# Antibody Fv binding to an HTH cro/C1-type domain-containing protein

The target is an HTH cro/C1-type domain-containing protein: MKNKVRELRQAANMTQQQLAELVYVSSRTIISLEKGQYNPSLLLAYRIACVFGTTVENLYCLAENKALEDQQYEDLQ

The starting Fv, with heavy (HC) and light (LC) chains each numbered sequentially: VH: QVQLQQSGPRLVRPSQTLSLTCAISGDSISNRKVFWSWIRQSPSRGLEWLGRTRYLKYSINYYAVSVKSRITVNPDTSRNQFTLQLNSVTPEDTALYYCAREDILRPGSLKIGYWGQGTLVTVSS VL: QSALTQPASVSGSPGQSITISCTGTSSDIGNYNAVSWYQQHPDKAPKVLLYDVSKRASGVSSRFSGSKSGNTASLTISGLQAEDQADYHCSSFPSVTTTVFGGGTKLTVL

Structure prediction before any mutation:
Amino acid sequence: MKNKVRELRQAANMTQQQLAELVYVSSRTIISLEKGQYNPSLLLAYRIACVFGTTVENLYCLAENKALEDQQYEDLQ
Amino acid sequence: QVQLQQSGPRLVRPSQTLSLTCAISGDSISNRKVFWSWIRQSPSRGLEWLGRTRYLKYSINYYAVSVKSRITVNPDTSRNQFTLQLNSVTPEDTALYYCAREDILRPGSLKIGYWGQGTLVTVSS
Amino acid sequence: QSALTQPASVSGSPGQSITISCTGTSSDIGNYNAVSWYQQHPDKAPKVLLYDVSKRASGVSSRFSGSKSGNTASLTISGLQAEDQADYHCSSFPSVTTTVFGGGTKLTVL
């Protein structure tokens, strides 16, 4: 799933370990979600959004991701 | 009761570093619900946001693209203040500089609820 | 150059209503509701009037109201008073990495 976690973390000059500490996970979890290989719980996504001062909708590009998924469902008709 | 008191030199020579301090009373620099920011105002560019900082165990800093290579905003938790450093200034950096508190109303929404008195900084030889 | 476009000046007589526009794009105003308005009297710091398009800050008169349609936010001042003569600035918060301002509008009360 496309997300802005890496972009916002790098803009703040923050390491993956530092972000992991702020949201109570391992740095491996941050690495995995930045690569799109891990879908966080709603609460974890919200904790990350709060660290950056943004919304989960913006952080995880939910409008764009939903639109792409809707296209796939329509194509399966 | 939140007040922001600015200090620093009002005249800076070209190529030097502009340094300003914002002292906070009635709140803490470590307030988890705000950002602390610098904004400047000039006749040619109006109000211009320069950057913001937030302190959550580590400082979280964001800077405007226009100044990103020259700017540093530092929180100082021991003195309950934050600073602006703008390197390699030119006469185009002449402006009225404000520090501010940006209140986070919810993720994705904020207002600039408190402003310092402003410091007119002139960059001239 | 500001990212948001405001008229340079507007004027009105006491008791009238005036509206100040703030036009941006879908990426700074159209898709977001984080629009704020600030009042600035001469030689003073700006003061927040409205946030989230239409919500008034504490102590701000109900004569000040805000709206948004498409890429344009609007500040309306009803019952115009001499003390309303000031500069007015709009602002948007499209991303945590930036904040943008309009160029400002000088309101003259005739």
């Amino acid at each position: 799933m496309k997300n802005k976690v890496r972009e916002l973390r790098q803009a703040a000059n923050m390491t993956q370990q530092q972000l992991a500490e702020l949201v109570y996970v391992s740095s491996r979890t941050i690495i995995s979600l930045e690569k799109g290989q891990y879908n966080p719980s709603l609460l974890l996504a919200y904790r990350i959004a709060c660290v950056f001062g943004t919304t989960v909708e913006n952080l995880y590009c939910l409008a764009e991701n939903k639109a792409l998924e809707d296209q796939q469902y329509e194509d399966l008709q | 009761q939140v007040q922001l008191q600015q200090s620093g030199p009002r005249l800076v020579r070209p190529s030097q570093t502009l340094s300003l301090t914002c002292a906070i009373s009635g709140d803490s620099i470590s307030n988890r619900k705000v950002f602390w920011s610098w904004i400047r105002q000039s006749p040619s560019r109006g109000l211009e946001w320069l950057g913001r900082t937030r302190y959550l165990k580590y400082s979280i800093n964001y800077y405007a693209v226009s100044v990103k290579s020259r700017i540093t905003v530092n929180p100082d938790t021991s003195r309950n203040q934050f600073t602006l450093q703008l390197n390699s200034v030119t006469p185009e950096d002449t402006a009225l500089y404000y520090c501010a508190r940006e209140d986070i109303l919810r993720p994705g929404s904020l207002k600039i609820g408190y402003w310092g008195q402003g410091t007119l900084v002139t960059v001239s030889s | 150059q500001s990212a948001l476009t405001q008229p340079a000046s507007v004027s009105g007589s006491p008791g009238q209503s005036i509206t100040i526009s703030c036009t941006g794009t879908s990426s700074d105003i159209g898709n977001y509701n984080a629009v704020s308005w600030y009042q600035q009297h001469p030689d003073k710091a700006p003061k927040v009037l409205l946030y989230d398009v239409s919500k008034r800050a504490s102590g701000v008169s109900s004569r000040f109201s805000g709206s948004k349609s498409g890429n344009t936010a609007s500040l309306t001042i009803s019952g115009l008073q001499a003390e309303d003569q000031a500069d007015y600035h709009c602002s948007s918060f499209p991303s945590v990495t930036t904040t943008v301002f309009g160029g400002g509008t000088k309101l003259t009360v005739l």

All structures and binding effects here are predictions from computer-modelled interfaces, not measurements.

## CDR-H2 and CDR-H3

The first design, HC I60K, replaces a CDR-H2 isoleucine that rests on target M14. In terms of predicted binding, it is a step backward from the parent sequence, meaning the best design so far. The model cannot place the variant reliably. A charged lysine probably suits this nonpolar spot poorly.

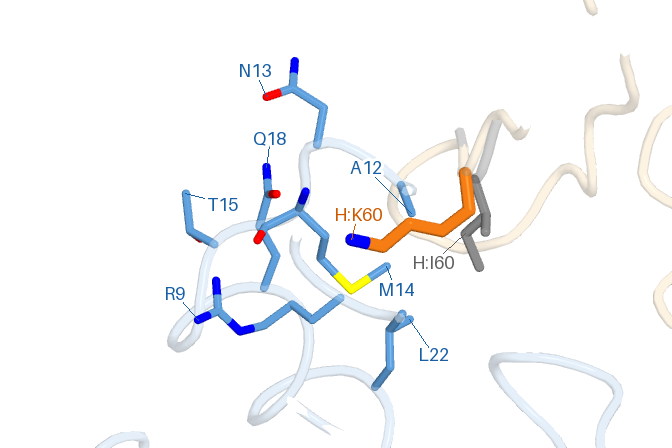
HC I60K laid onto the parent's pose near target A12, M14 and L22, with the old side chain gray, the new one orange and target residues blue. These views use one predicted model apiece and draw its polar contacts as dashes; the discussion ignores those that don't recur across predictions.

HC G108L adds a side chain to a CDR-H3 glycine whose backbone hydrogen bonds to that of target G53. Versus the parent sequence, modelled binding is equivalent. The bond survives and leucine meets target T54 and N58, but the extra contact brings no evident benefit, so glycine stays.

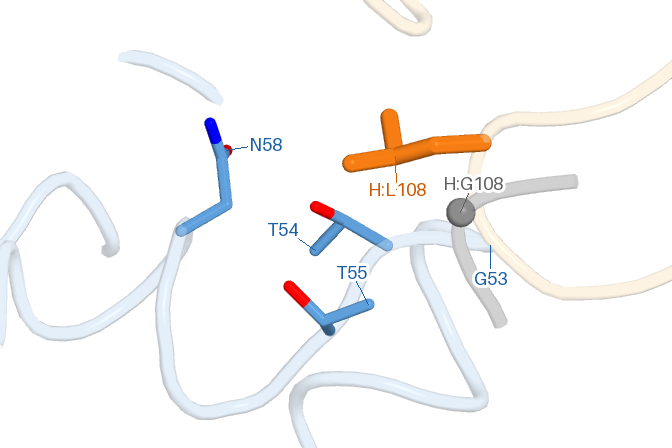
HC G108L beside target G53, T54, T55 and N58.

HC S59A removes a CDR-H2 hydroxyl that has no steady partner on the target. In the complex, the swap is predicted to be affinity-neutral. Alanine only grazes target A12, probably too lightly to matter, and is not kept.

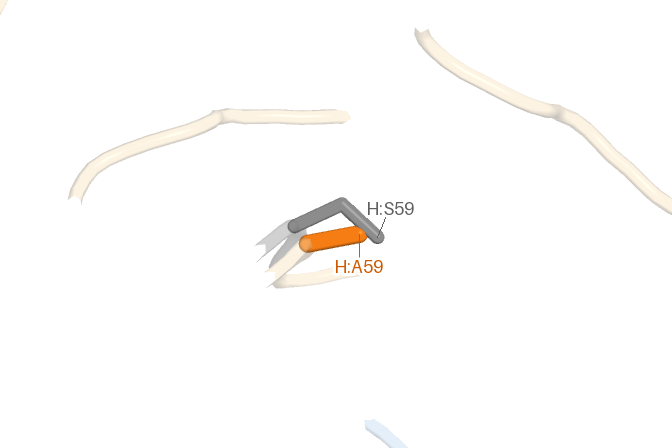
HC S59A, with no target residue close enough to draw.

## CDR-L3 and CDR-H3

LC S95E puts an acid in place of a CDR-L3 serine that makes no consistent target contact. Against the parent sequence, it is expected to win on binding. Glutamate forms a salt bridge with target K4, lies against L8 and hydrogen bonds to N58, while LC V96 gains contact with target G53 and T54. Its length and charge likely let it engage partners that serine cannot. The swap is carried forward.

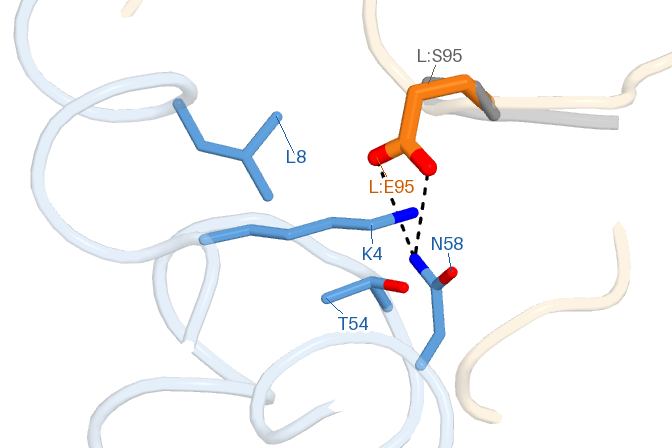
LC S95E among target K4, L8, T54 and N58.

HC R106P replaces a CDR-H3 arginine that has no lasting contact with the target. In terms of computed binding, it is a large improvement over the parent sequence. Proline has no steady contact either, but HC I104 now sits against target G53, and HC R54 loses its hydrogen bond to the target V51 backbone. These shifts hardly explain so large a gain; proline may hold the loop in a favorable shape. It joins the parent sequence.

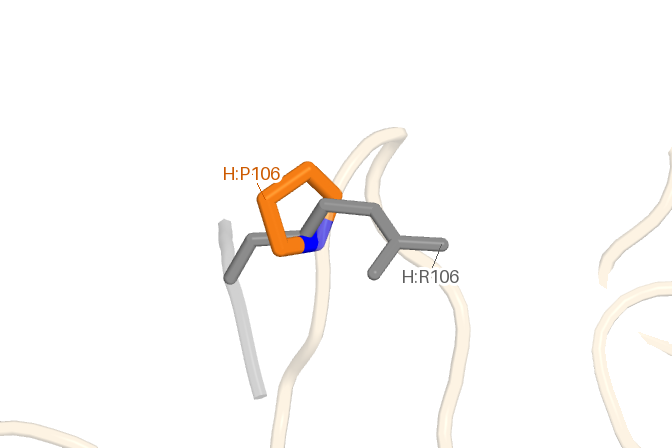
HC R106P, with no target residue within drawing range.

## Heavy-chain loops around target M14 and V51

HC I60Y puts an aromatic ring where isoleucine now touches target M14 and V51. Versus the parent sequence, predicted binding is far weaker. Tyrosine contacts target A12 and M14 and hydrogen bonds to the V51 backbone, but no longer packs against V51. The compact isoleucine probably fits this nonpolar patch better, and it stays.

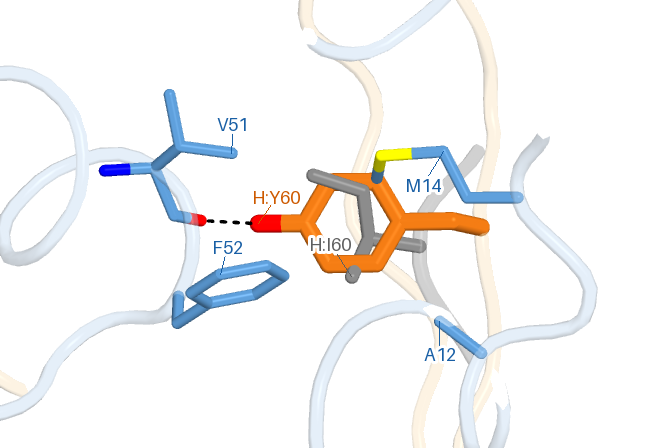
HC I60Y beside target A12, M14, V51 and F52.

HC F35V/R54L/N61D/P107G alters all three heavy-chain loops. In the parent, HC R54 hydrogen bonds to the target C50 backbone. The others make only glancing contact: HC F35 with target F52 and G53, HC N61 with target A11 and A12, and HC P107 with target T55. In the complex, the combination is predicted to reduce affinity sharply. No dependable binding pose emerges, and the design is dropped. Leucine's inability to replace the arginine's hydrogen bond may contribute, but no swap can be singled out.

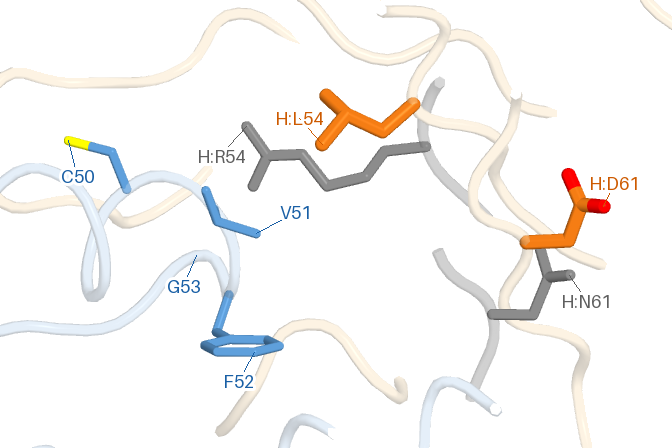
HC R54L/N61D with target C50, V51, F52 and G53.

HC S59A returns on the updated parent, where the serine still lacks a steady target contact. Against this parent sequence, it is expected to tie on binding. Alanine finds no partner either, suggesting that the hydroxyl matters little. Serine remains.

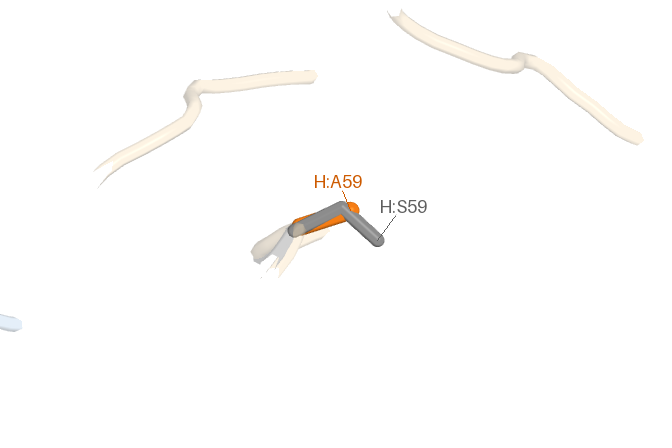
HC S59A, with no target residue near enough to show.

## The light chain and neighboring heavy-chain loops

LC D28N neutralizes a CDR-L1 aspartate with no regular target contact. In terms of predicted binding, it is neither a gain nor a loss relative to the parent sequence. Asparagine is equally unengaged, so this charge seems unimportant to the interface. The swap is not kept.

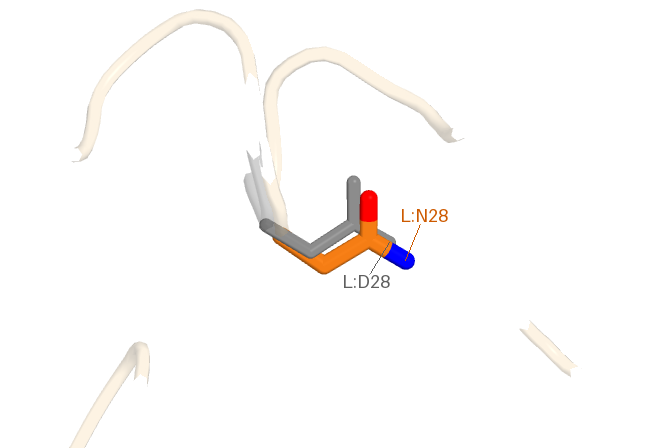
LC D28N, with no target residue close enough to draw.

The next design combines HC F35Y/L56Y/I60W with LC E95L. In the parent, HC F35 brushes target F52 and G53, HC L56 rests on target V51, HC I60 touches target M14 and V51, and LC E95 engages target K4, L8 and N58. Versus the parent sequence, modelled binding is much weaker. HC Y56 reaches target L22, and HC W60 spreads over target A12, M14, L22 and V51. However, LC L95 only skims target K4 and E7, and the salt bridges to target K4 and E21 both disappear. Added aromatic contact apparently fails to offset the lost polar interactions, though the swaps cannot be separated. None is kept.

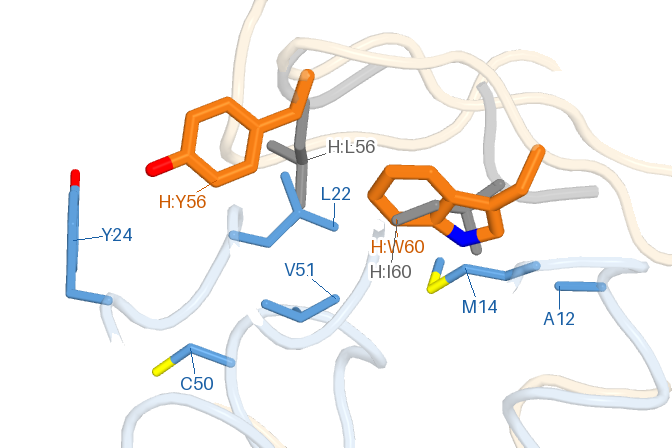
HC L56Y/I60W near target A12, M14, L22 and V51.

HC K33R/Y55L comes with LC A34S/E95S. Of the old residues, only LC E95 consistently touches the target, at K4, L8 and N58. In the complex, this set is predicted to lower affinity greatly. LC S95 merely grazes target L8, and the other new residues make no steady contact. Losing glutamate is the likeliest cause, given the earlier result for LC S95E alone, although the other swaps may contribute. The parent is unchanged.

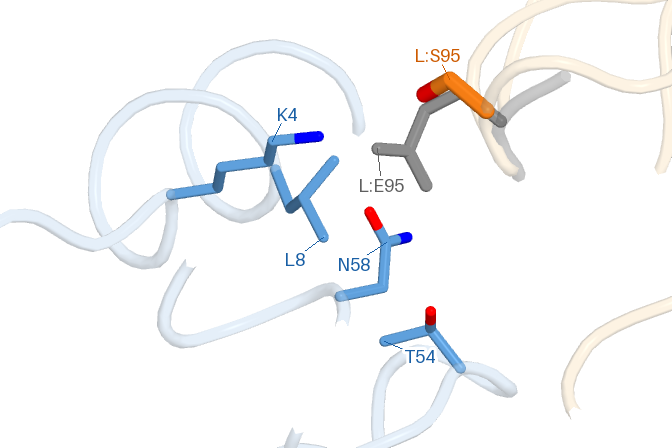
LC E95S beside target K4, L8, T54 and N58.

## CDR-H2 along the target Q18–L22 helix

HC L56G removes the side chain that rests on target V51. Against the parent sequence, it is expected to lose heavily on binding. Glycine makes no steady contact, HC I60 shifts from target M14 and V51 to A12, and HC Y62 loses its hydrogen bond to the target L8 backbone. Leucine probably both covers nonpolar surface and keeps the loop seated, so it stays.

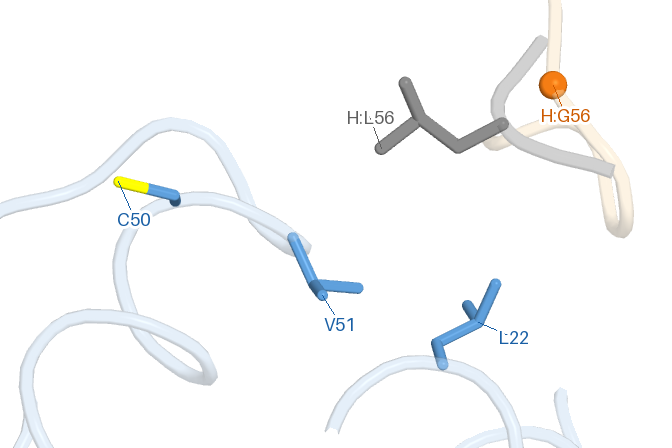
HC L56G near target L22, C50 and V51.

HC Y55L, now on its own, replaces a tyrosine with no persistent target contact. In terms of computed binding, it neither gains nor loses relative to the parent sequence. Leucine is also unengaged, and HC R54 regains its bond to the target V51 backbone without evident benefit. The swap is not kept, and it seems an unlikely cause of the loss in the earlier combination.

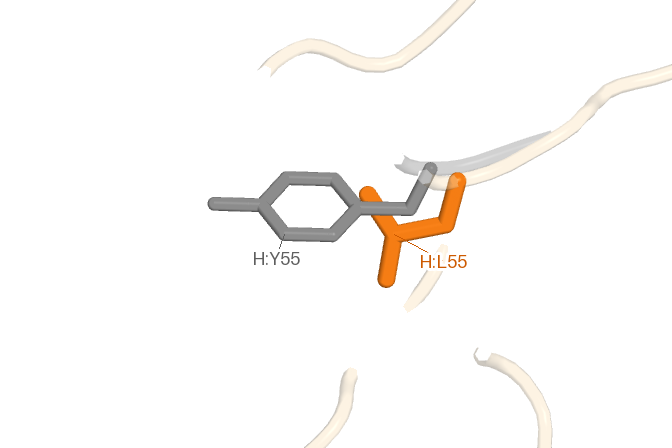
HC Y55L, with no target residue within drawing range.

HC Y58S shrinks a tyrosine that lies across target Q18 and L22 and hydrogen bonds to E21. Versus the parent sequence, predicted binding is far weaker. Serine keeps none of these contacts, and HC K57 trades its salt bridge with target E21 for contacts with target L22 and Y24. The ring likely supplies both packing surface and the reach that its hydroxyl needs. Tyrosine is retained.

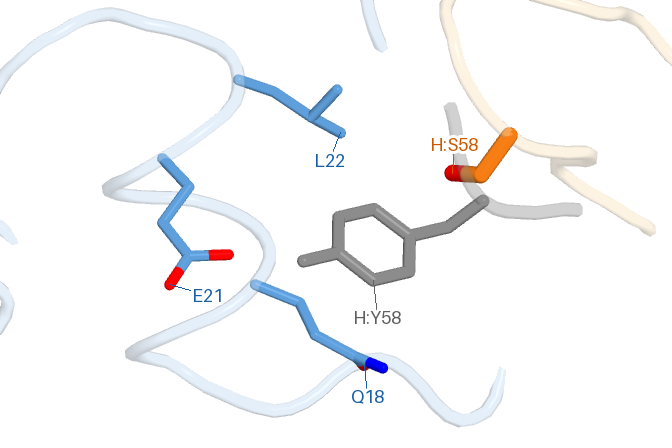
HC Y58S beside target Q18, E21 and L22.

## Around target K4 and C50–G53

HC F35H/Y58R/I60R is paired with LC E95F. The parent has HC F35 lightly touching target F52 and G53, HC Y58 on target Q18, E21 and L22, HC I60 on target M14 and V51, and LC E95 on target K4, L8 and N58. In the complex, the combination is predicted to be strongly affinity-reducing. Its pose is too uncertain for contacts to be read. Placing arginines on largely nonpolar surfaces while removing the acid near target K4 could explain the loss. The design is discarded.

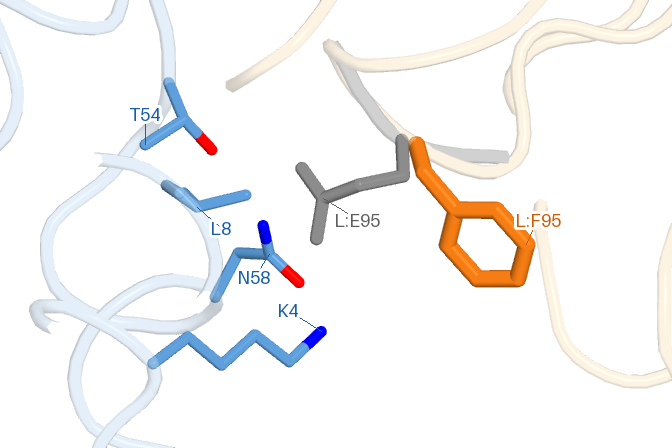
LC E95F laid onto the parent's pose, with target K4, L8, T54 and N58.

LC E95Q keeps the shape but removes the charge of the glutamate that contacts target K4, L8 and N58. Against the parent sequence, it is expected to lose on binding. Glutamine still hydrogen bonds to target N58 but gives up the K4 salt bridge and the L8 contact. This suggests that the charge itself matters, and glutamate stays.

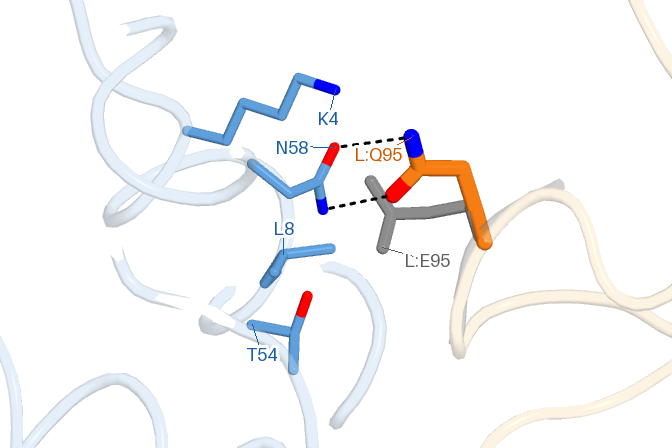
LC E95Q among target K4, L8, T54 and N58.

HC R54K/P107S/L110R comes with LC Y32H. In the parent, HC R54 hydrogen bonds to the target C50 backbone and HC P107 brushes target T55, while HC L110 and LC Y32 have no steady contact. In terms of predicted binding, the set is an improvement over the parent sequence. HC K54 and S107 keep the old contacts, HC R110 adds a hydrogen bond to the target G53 backbone, and LC H32 remains unengaged. HC F35 also settles onto target F52, and HC L56 onto target L22. The new bond and closer packing may both help, but no swap is isolated. All four are carried forward.

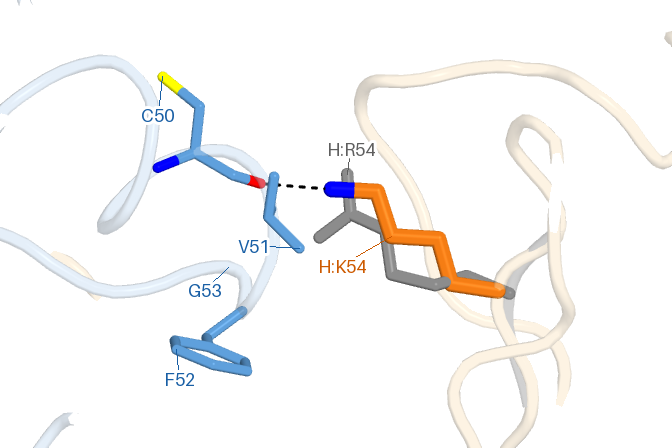
HC R54K beside target C50, V51, F52 and G53.

## The whole interface

The best design carries HC R54K/R106P/P107S/L110R and LC Y32H/S95E. It has a confidently modelled interface and is predicted to bind far better than the start.

Its sequence: VH: QVQLQQSGPRLVRPSQTLSLTCAISGDSISNRKVFWSWIRQSPSRGLEWLGRTKYLKYSINYYAVSVKSRITVNPDTSRNQFTLQLNSVTPEDTALYYCAREDILPSGSRKIGYWGQGTLVTVSS VL: QSALTQPASVSGSPGQSITISCTGTSSDIGNHNAVSWYQQHPDKAPKVLLYDVSKRASGVSSRFSGSKSGNTASLTISGLQAEDQADYHCSSFPEVTTTVFGGGTKLTVL

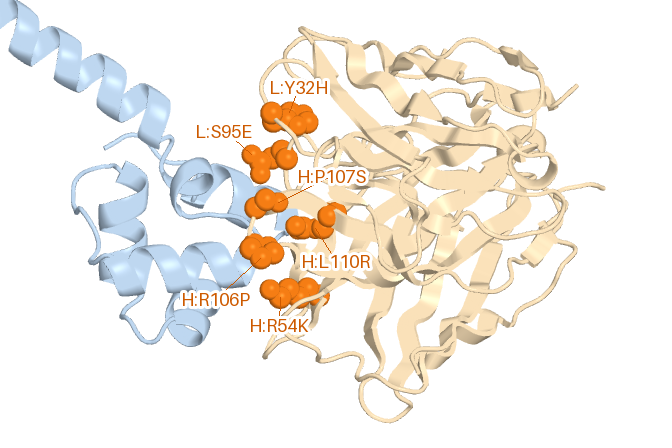
The whole final complex, with the target pale blue, the binder pale orange and side chains that differ from the start as orange spheres.

The predictions favor an acid at LC 95, where glutamate reaches target K4, L8 and N58. In CDR-H2, they favor aliphatic HC L56 and I60 over the nonpolar patch of target M14, L22 and V51, and aromatic HC Y58 along the Q18–L22 helix. The best model also keeps HC K57 paired with target E21, and HC Y62 and LC V96 around target L8.

In CDR-H3, proline is favored at HC 106, perhaps for loop shape. Basic side chains at HC 54 and 110 donate hydrogen bonds to the target backbone at C50 and G53, though their separate worth is untested.

The predictions argue against removing the charge at LC 95, cutting HC 56 or 58 down to a small residue, or putting a positive charge or a large ring at HC 60. Extra contacts alone, as with HC G108L, do not ensure stronger predicted binding.